# An antibody Fv against the B5 domain of phenylalanine-tRNA ligase

The binder covers a mostly helical surface that combines a hydrophobic patch with a cluster of acidic side chains. This surface belongs to the B5 domain of the probable phenylalanine-tRNA ligase beta subunit from Encephalitozoon cuniculi. All structures and binding outcomes here come from computer prediction, and none has been measured.

Target: MHNRSYVMGLGEINRSLGLDLSLSAAKSYMERMMHSVDTIDESTLRVRVHDIRSDVLHKCDLIEDIAIAHGFNNFRR

Starting Fv: VH: QVQLVQSGAEVKKPGSSVKVSCKASGGSLNGLGVSWVRQAPGQGLEWMGGINLFLGRTNYAQKFQGRVTITADESTSTAYMELSSLRSEDTAVYYCARGSIRGKRLIGLAIWGQGTMVTVSS VL: DIQMTQSPSTLSASVGDRVTITCRASQSVYERLAWYQQKPGKAPKLLIYKASNLQSGVPSRFSGSGSGTEFTLTISSLQPDDFATYYCQQRSLFLGTFGGGTKVEIK

Structure prediction before any mutation:
């Protein structure tokens, strides 16, 4: 079975977005965007993309997902 | 149902500044904020920059870096673009535009303001 | 900044023709490309987002394809309402360079 999986560094995420997220916050945001997420080490996540998210094709799509989840968490009213 | 309503046309002298407003009506700017795009007479679309409210960030096209300032006032659902040191080449229609989210996906600039004509002449 | 090059700059066609417009990016933009239609005196209208997704209310004769650096917009059977200028845009969270545009004119 071929799974789509991406290794994501917290530094890479924060630099790309101009944020200062904790690893747990980044993980939570990925999960809210329907991904399965494992913590590899103190600064690294493995993100598994399920077939329902066929629009995720690259790491940059996952960065975008975090931005959306973060925005909804902080822009909610 | 969200509409972007821009401030009225302006006539400016070279060397001055212009500040164009863009108000969301029937909704908010949302977290995606707005992009500013201009079009000189007979020319194509030119992206100037944008503000992303989800991230609290602004980005500018290299051509306009240092001359353009984009801001937003979330309490009034209004974004602003200020272009300084105006030249005759800055004569154009200035649009604000907003993206949308459908499901969990970003879509392009689906909602556009009506445009603001800025004329720079001596 | 990413450069976006459209071709052709002008295209003459008749009603019923299949029209293809191309857009090339100076570096990979993945699938982050949108297409817009603009008629004189009007704001642009979004047609296609993320390279191949049709915006709501856009007729199915419009389609988009491509990834990386090469993209196409296709109108399968040109209609009178389709005579307009078309723009591609590299579109990310808040960055977006436009192509130079393609004017589709009546032959």
């Amino acid at each position: 079975m071929h799974n789509r999986s991406y290794v994501m560094g917290l530094g890479e995420i924060n630099r790309s977005l101009g944020l200062d997220l904790s690893l747990s916050a980044a993980k939570s945001y990925m999960e809210r965007m329907m991904h399965s997420v494992d913590t590899i080490d103190e600064s690294t996540l493995r993100v598994r993309v399920h077939d329902i998210r066929s629009d995720v094709l690259h790491k940059c799509d996952l960065i975008e997902d975090i931005a959306i989840a973060h925005g909804f968490n902080n822009f909610r009213r | 149902q969200v509409q972007l309503v821009q401030s009225g046309a302006e006539v400016k002298k070279p060397g001055s500044s212009v500040k164009v407003s863009c108000k969301a009506s029937g909704g908010s700017l949302n977290g995606l904020g707005v992009s500013w795009v201009r079009q000189a007479p007979g020319q194509g679309l030119e992206w100037m920059g944008g503000i992303n409210l989800f991230l609290g960030r602004t980005n500018y096209a290299q051509k306009f870096q240092g001359r353009v300032t984009i801001t937003a006032d979330e309490s009034t659902s209004t974004a602003y673009m200020e272009l300084s040191s105006l030249r005759s080449e800055d004569t154009a229609v200035y649009y604000c535009a907003r993206g949308s989210i459908r499901g969990k996906r970003l879509i392009g600039l689906a909602i556009w303001g009506q445009g603001t004509m800025v004329t720079v002449s001596s | 900044d990413i450069q976006m090059t459209q071709s052709p700059s002008t295209l003459s066609a008749s009603v019923g023709d299949r029209v293809t417009i191309t857009c090339r990016a100076s570096q990979s933009v993945y699938e982050r490309l949108a297409w817009y239609q603009q008629k004189p005196g009007k704001a642009p209208k979004l047609l296609i987002y993320k390279a191949s997704n049709l915006q709501s209310g856009v007729p199915s004769r419009f389609s988009g394809s491509g990834s990386g650096t090469e993209f196409t917009l296709t109108i399968s059977s040109l209609q009178p309402d389709d005579f307009a200028t078309y723009y591609c845009q590299q579109r990310s969270l808040f960055l977006g360079t436009f192509g130079g545009g393609t004017k589709v004119e009546i032959k």

Residues are numbered sequentially along each chain, without a standard antibody scheme. Each variant is built from and compared with the parent sequence, meaning the best design so far.

## CDR-H2 and the target's C-terminal helix

What happens when heavy-chain Phe54 is swapped to Leu?

Prediction: The swap is predicted to be harmless, and the parent sequence stays. Leucine keeps this CDR-H2 position's backbone hydrogen bond to target His70 and its contact with Gly71, but no longer reaches Phe75. The aromatic ring therefore seems dispensable.

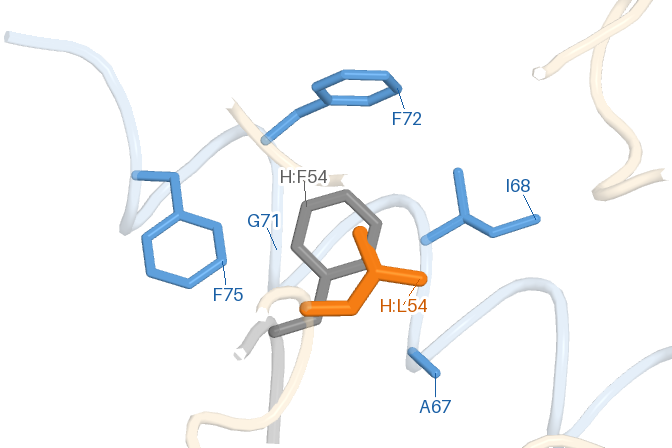
Heavy-chain Phe54 to Leu near target Gly71 and Phe75, with the old side chain gray, the new one orange and target residues blue. These views use one predicted model apiece and draw its polar contacts as dashes; some don't hold up in repeat predictions, and the text doesn't count them.

How does heavy-chain Phe54 to Asn fare together with heavy-chain Ile101 to Leu?

Prediction: Computed binding is about level, so neither swap is kept. Asn54 adds a hydrogen bond to the backbone of target Ala67, perhaps offsetting the contacts that it and heavy-chain Leu53 lose with target Phe75. In CDR-H3, Leu101 rests against target Ile68 and Phe72 just as isoleucine does.

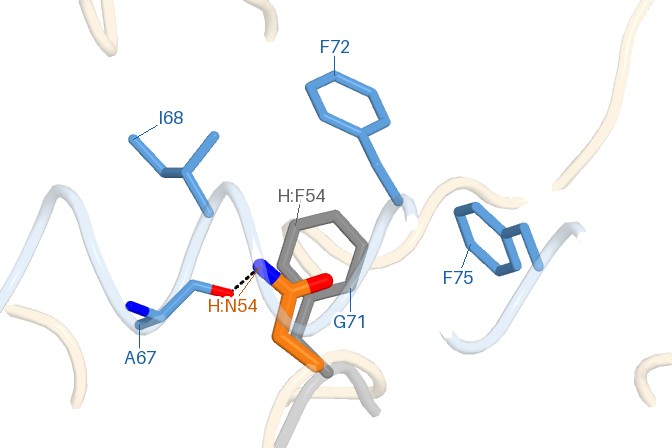
Heavy-chain Phe54 to Asn beside target Ala67, Gly71 and Phe75.

What follows from combining heavy-chain Gly31 to Arg, Phe54 to Leu and Ile101 to Leu?

Prediction: This variant comes out ahead in the prediction and becomes the parent sequence. Gly31 in CDR-H1 only grazes target Phe75, whereas arginine lies against Phe72 and Phe75 and hydrogen-bonds to the Gly71 backbone. Leu54 now meets target Ile68 and Phe72, Leu101 keeps its contacts, and heavy-chain Leu53 leaves target Phe75. Arginine's long chain suits aromatic neighbours and may explain the gain, but it is never tested alone.

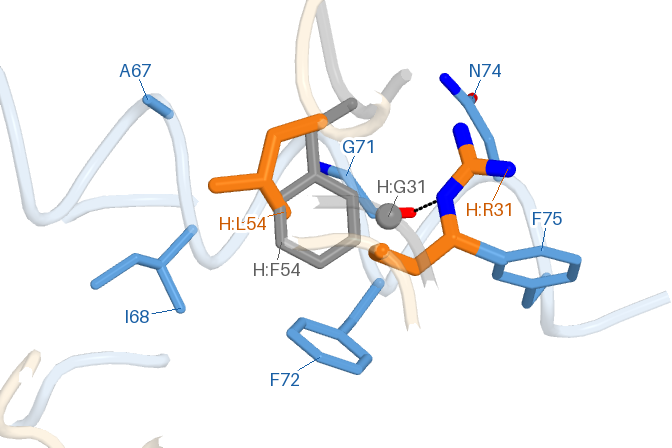
Heavy-chain Phe54 to Leu and Gly31 to Arg near target Ile68, Gly71, Phe72 and Phe75.

## The acidic cluster and its surroundings

What is the effect of light-chain Glu31 to Asp with light-chain Leu95 to Gln?

Prediction: Computed binding goes up, and both swaps are carried forward. The shorter Asp31 in CDR-L1 gives up a contact with target Leu57 and a hydrogen bond to His58, while staying near the like-charged Asp61. Position 95 in CDR-L3 has no lasting target contact either way. The gain may be indirect: heavy-chain Arg105 trades packing against target Asp55 for salt bridges to Glu64 and Asp65, although it also nears the positive Arg53.

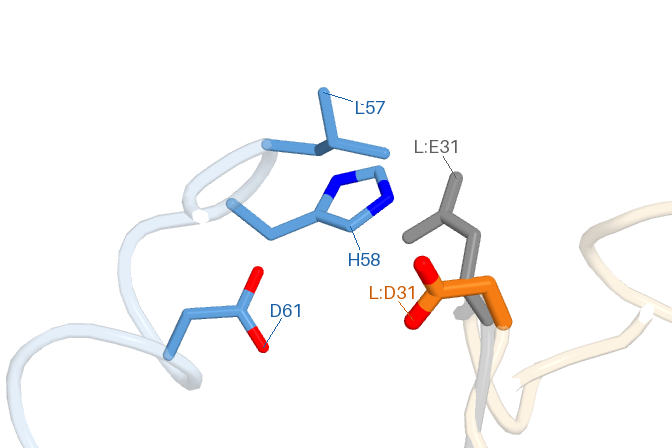
Light-chain Glu31 to Asp beside target Leu57, His58 and Asp61.

How do heavy-chain Thr58 to Ile and Lys104 to Leu compare with the parent sequence?

Prediction: The pair underperforms in silico and is dropped. Position 58 in CDR-H2 stays clear of the target, and Leu104 in CDR-H3 touches target Met33, Met34 and Arg53 as lysine does. The losses lie elsewhere: heavy-chain Leu54 leaves target Phe72, heavy-chain Arg57 loses its hydrogen bond to the target Leu17 backbone, and light-chain Leu93 leaves target Glu64. This suggests a small shift of the whole Fv.

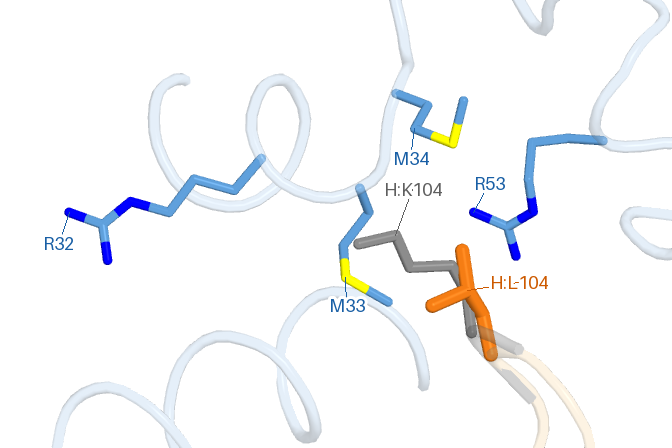
Heavy-chain Lys104 to Leu beside target Met33, Met34 and Arg53.

## The hydrophobic patch and the CDR-L1 contacts

What do heavy-chain Arg31 to Gln, heavy-chain Leu101 to Val and light-chain Asp31 to Val do together?

Prediction: The variant falls far behind in the prediction and is discarded. No reliable binding arrangement emerges, so its contacts cannot be read. Both heavy-chain swaps shorten side chains that cover target Phe72, and the light-chain swap removes a charge near target Asp61. Any of the three could be responsible.

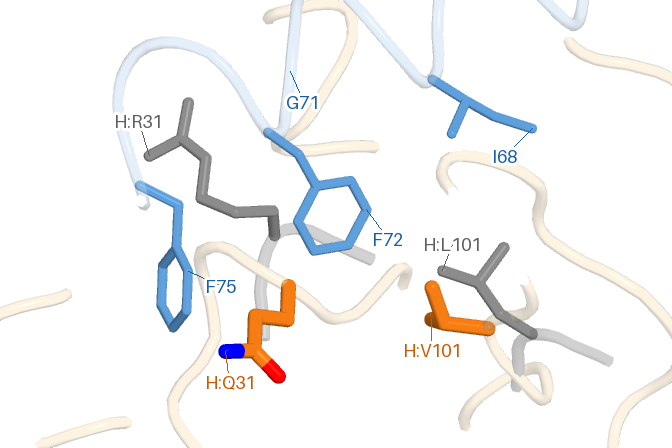
Heavy-chain Arg31 to Gln and Leu101 to Val, overlaid on the parent sequence's pose near target Ile68, Phe72 and Phe75.

What about heavy-chain Arg31 to Lys, Leu54 to Gln and Leu106 to Tyr?

Prediction: Computed binding drops steeply, and the parent sequence stands. The model cannot place this Fv with confidence. Lysine keeps the charge but lacks arginine's flat guanidinium group, glutamine brings polarity to target Ile68 and Phe72, and tyrosine may crowd the spot where Leu106 of CDR-H3 meets target Glu64 and Ile68. These explanations cannot be separated.

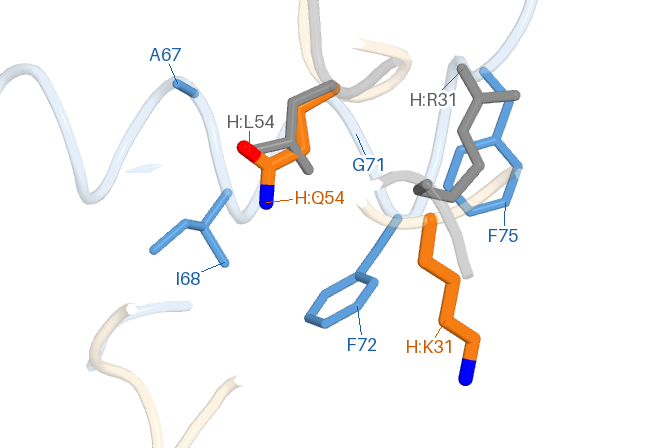
Heavy-chain Leu54 to Gln and Arg31 to Lys near target Ile68, Gly71, Phe72 and Phe75.

What does light-chain Asp31 to Ile do alone?

Prediction: It is predicted to be very harmful and is not kept. Isoleucine removes the like-charge pairing with target Asp61 and touches Leu57, both apparently favorable. Meanwhile, light-chain Lys50 in CDR-L2 loses its hydrogen bond to the target Asp55 backbone and gains a salt bridge to Glu64. Aspartate may help position this lysine, but the contacts do not explain so large a loss.

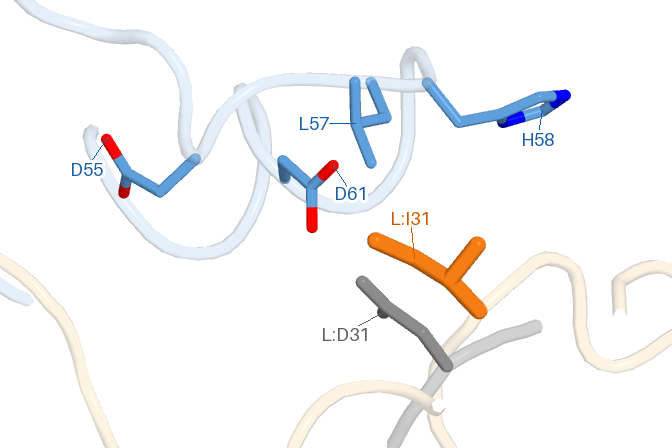
Light-chain Asp31 to Ile near target Asp55, Leu57 and Asp61.

How does heavy-chain Leu106 to Arg perform with light-chain Arg32 to Val?

Prediction: The variant badly underperforms in silico and is set aside. It has no dependable docked structure. In the parent sequence, Leu106 lies against target Glu64 and Ile68, and Arg32 against target Cys60. Moving a positive charge from one loop to another preserves net charge, so placement or shape probably matters more here.

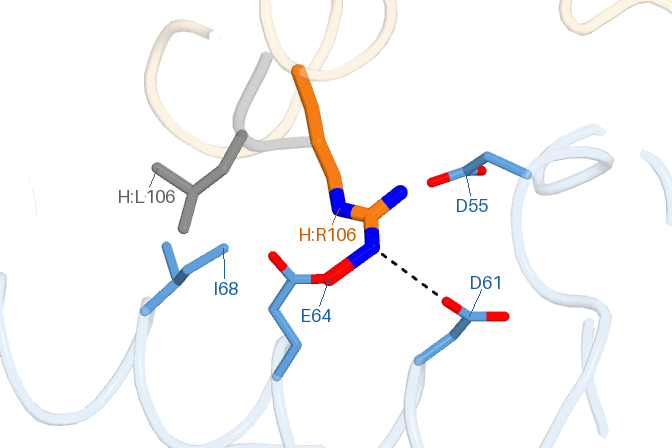
Heavy-chain Leu106 to Arg near target Asp61, Glu64 and Ile68.

## Around target Cys60 and Asp61

What happens with light-chain Tyr30 to Val?

Prediction: The swap is predicted to be helpful and joins the parent sequence. Valine contacts target His58 and Cys60 just as tyrosine does, with less bulk. Heavy-chain Arg105 gains a salt bridge to target Asp61, and light-chain Arg32 now presses against that same residue. The smaller side chain may let both loops settle closer to the acidic cluster.

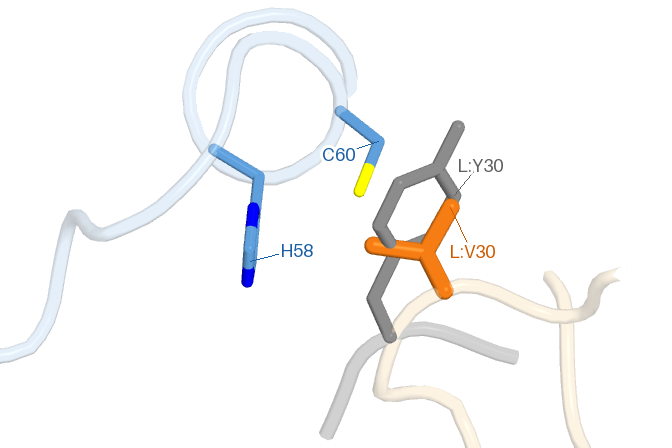
Light-chain Tyr30 to Val beside target His58 and Cys60.

What results from heavy-chain Arg31 to His, heavy-chain Arg105 to His and light-chain Asp31 to Tyr?

Prediction: Computed binding goes down sharply, and the variant is rejected. Its position on the target is uncertain. In the parent sequence, Arg105 forms salt bridges with target Asp55, Asp61, Glu64 and Asp65, which a shorter, mostly neutral histidine is unlikely to reproduce. The other swaps alter side chains beside target Phe72 and His58, so the blame may be shared.

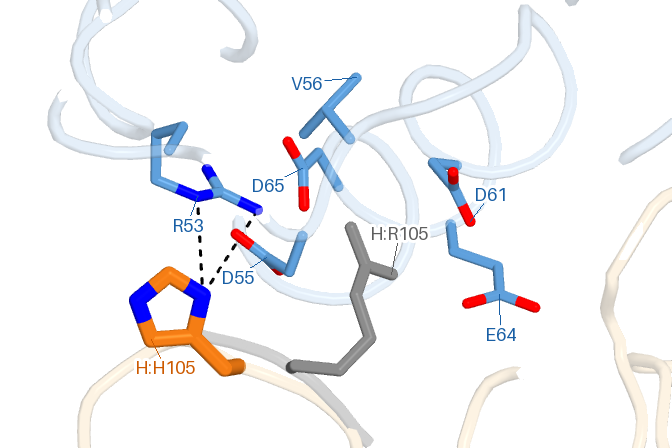
Heavy-chain Arg105 to His among target Asp55, Asp61, Glu64 and Asp65.

## Loop packing across the site

How do heavy-chain Asn30 to Gly, heavy-chain Leu54 to Val and light-chain Phe94 to Leu fare?

Prediction: They come out far behind in the prediction, and none is retained. Gly30 loses a faint contact with target Phe72. Val54 touches target Ala67 and bonds to the His70 backbone but leaves Ile68, Gly71 and Phe72. Leu94 only brushes target Ser16 and Leu17, which phenylalanine covers. Heavy-chain Arg31, Leu101 and Lys104 also lose contacts, and gains at heavy-chain Arg105 and Leu106 apparently cannot make up for the thinner packing.

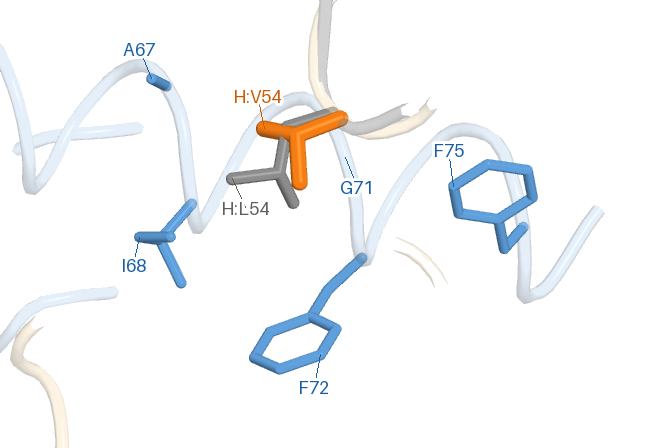
Heavy-chain Leu54 to Val near target Ala67, Ile68, Gly71 and Phe72.

What is the effect of heavy-chain Lys104 to Pro?

Prediction: The swap is predicted to be strongly harmful, so lysine stays. Lysine lies along target Met33, Met34 and Arg53, while the proline variant yields no trustworthy complex. Proline has little reach and restricts the backbone, which could distort CDR-H3 right next to heavy-chain Arg105.

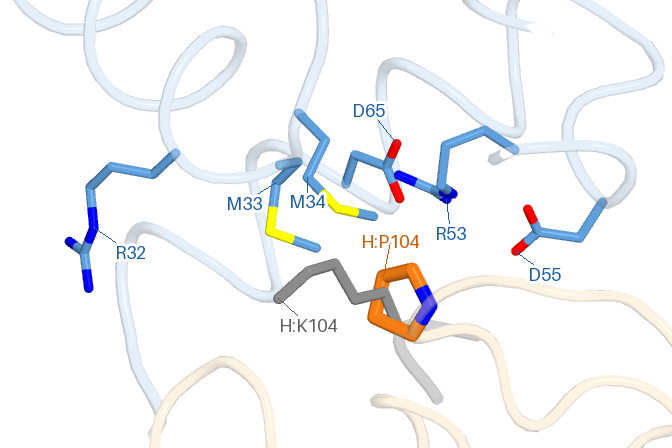
Heavy-chain Lys104 to Pro near target Met33, Met34 and Arg53.

And what of heavy-chain Leu54 to Lys?

Prediction: This variant underperforms by a wide margin in silico and is dropped. It finds no convincing fit. Leucine sits against target Ile68, Gly71 and Phe72, where lysine's charge would probably be poorly accommodated. Asparagine is tolerated here in an earlier background, so polarity alone is an unlikely explanation.

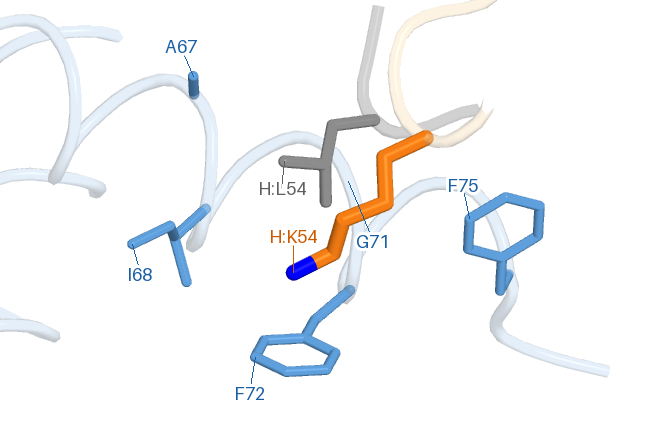
Heavy-chain Leu54 to Lys beside target Ile68, Gly71 and Phe72.

What comes of heavy-chain Arg31 to Asn with heavy-chain Leu106 to Val?

Prediction: Computed binding falls a long way, and the parent sequence is unchanged. Asn31 keeps the hydrogen bond to target Gly71 and the contact with Phe75, but misses Phe72. Val106 still touches target Glu64 and Ile68 and adds a backbone hydrogen bond to Glu64, while heavy-chain Arg105 gains packing against target Asp55. Less cover over Phe72 may matter, but these modest changes do not clearly account for the drop.

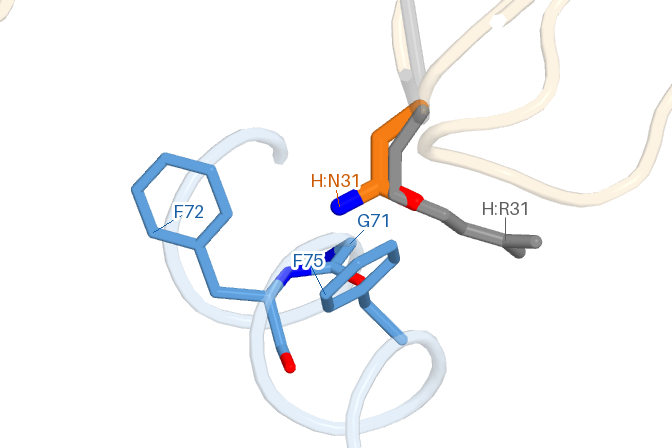
Heavy-chain Arg31 to Asn near target Gly71, Phe72 and Phe75.

How does light-chain Arg32 to Val behave by itself?

Prediction: It ends up well behind in the prediction, by a large margin, and is not adopted. No credible binding mode is found. Arginine hydrogen-bonds to the target Cys60 backbone and forms salt bridges with Asp61 and Glu64, none of which valine's side chain can do. This swap alone could therefore explain the earlier result when it is paired with heavy-chain Leu106 to Arg.

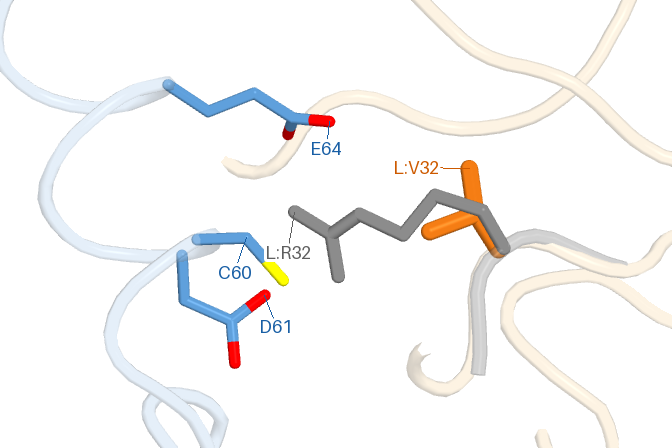
Light-chain Arg32 to Val, overlaid on the parent sequence's pose near target Cys60, Asp61 and Glu64.

## The whole interface

The best design carries heavy-chain Gly31 to Arg, Phe54 to Leu and Ile101 to Leu, plus light-chain Tyr30 to Val, Glu31 to Asp and Leu95 to Gln. It comes out far ahead of the starting Fv in the prediction, although its modelled interface is only moderately confident.

Final Fv: VH: QVQLVQSGAEVKKPGSSVKVSCKASGGSLNRLGVSWVRQAPGQGLEWMGGINLLLGRTNYAQKFQGRVTITADESTSTAYMELSSLRSEDTAVYYCARGSLRGKRLIGLAIWGQGTMVTVSS VL: DIQMTQSPSTLSASVGDRVTITCRASQSVVDRLAWYQQKPGKAPKLLIYKASNLQSGVPSRFSGSGSGTEFTLTISSLQPDDFATYYCQQRSLFQGTFGGGTKVEIK

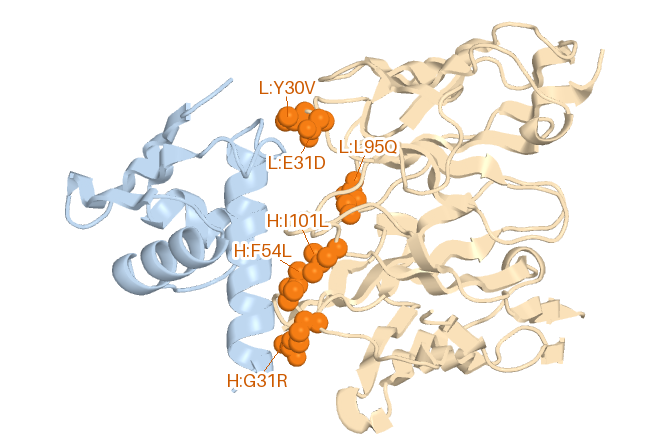
The final complex, with the target pale blue, the binder pale orange and side chains that differ from the start shown as orange spheres.

At the target's acidic cluster of Asp55, Asp61, Glu64 and Asp65, the predictions favor long, positive side chains: heavy-chain Arg105 and light-chain Arg32 and Lys50. Only light-chain Arg32 is tested alone. Beside them, they favor a compact valine at light-chain 30 and aspartate over isoleucine at light-chain 31.

Over target Ile68, Gly71, Phe72 and Phe75, they favor heavy-chain Arg31, which supplies both packing and a hydrogen bond, with leucines at heavy-chain 54, 101 and 106. Much of that evidence comes from combined swaps. At the edges, heavy-chain Lys104 covers target Met33 and Met34, while heavy-chain Leu55 and Arg57 and light-chain Phe94 surround target Leu17.

The swaps to avoid, according to the predictions, are lysine at heavy-chain 54, proline at heavy-chain 104, isoleucine at light-chain 31 and valine at light-chain 32. Combinations that shorten the side chains over target Phe72 also fare poorly in silico.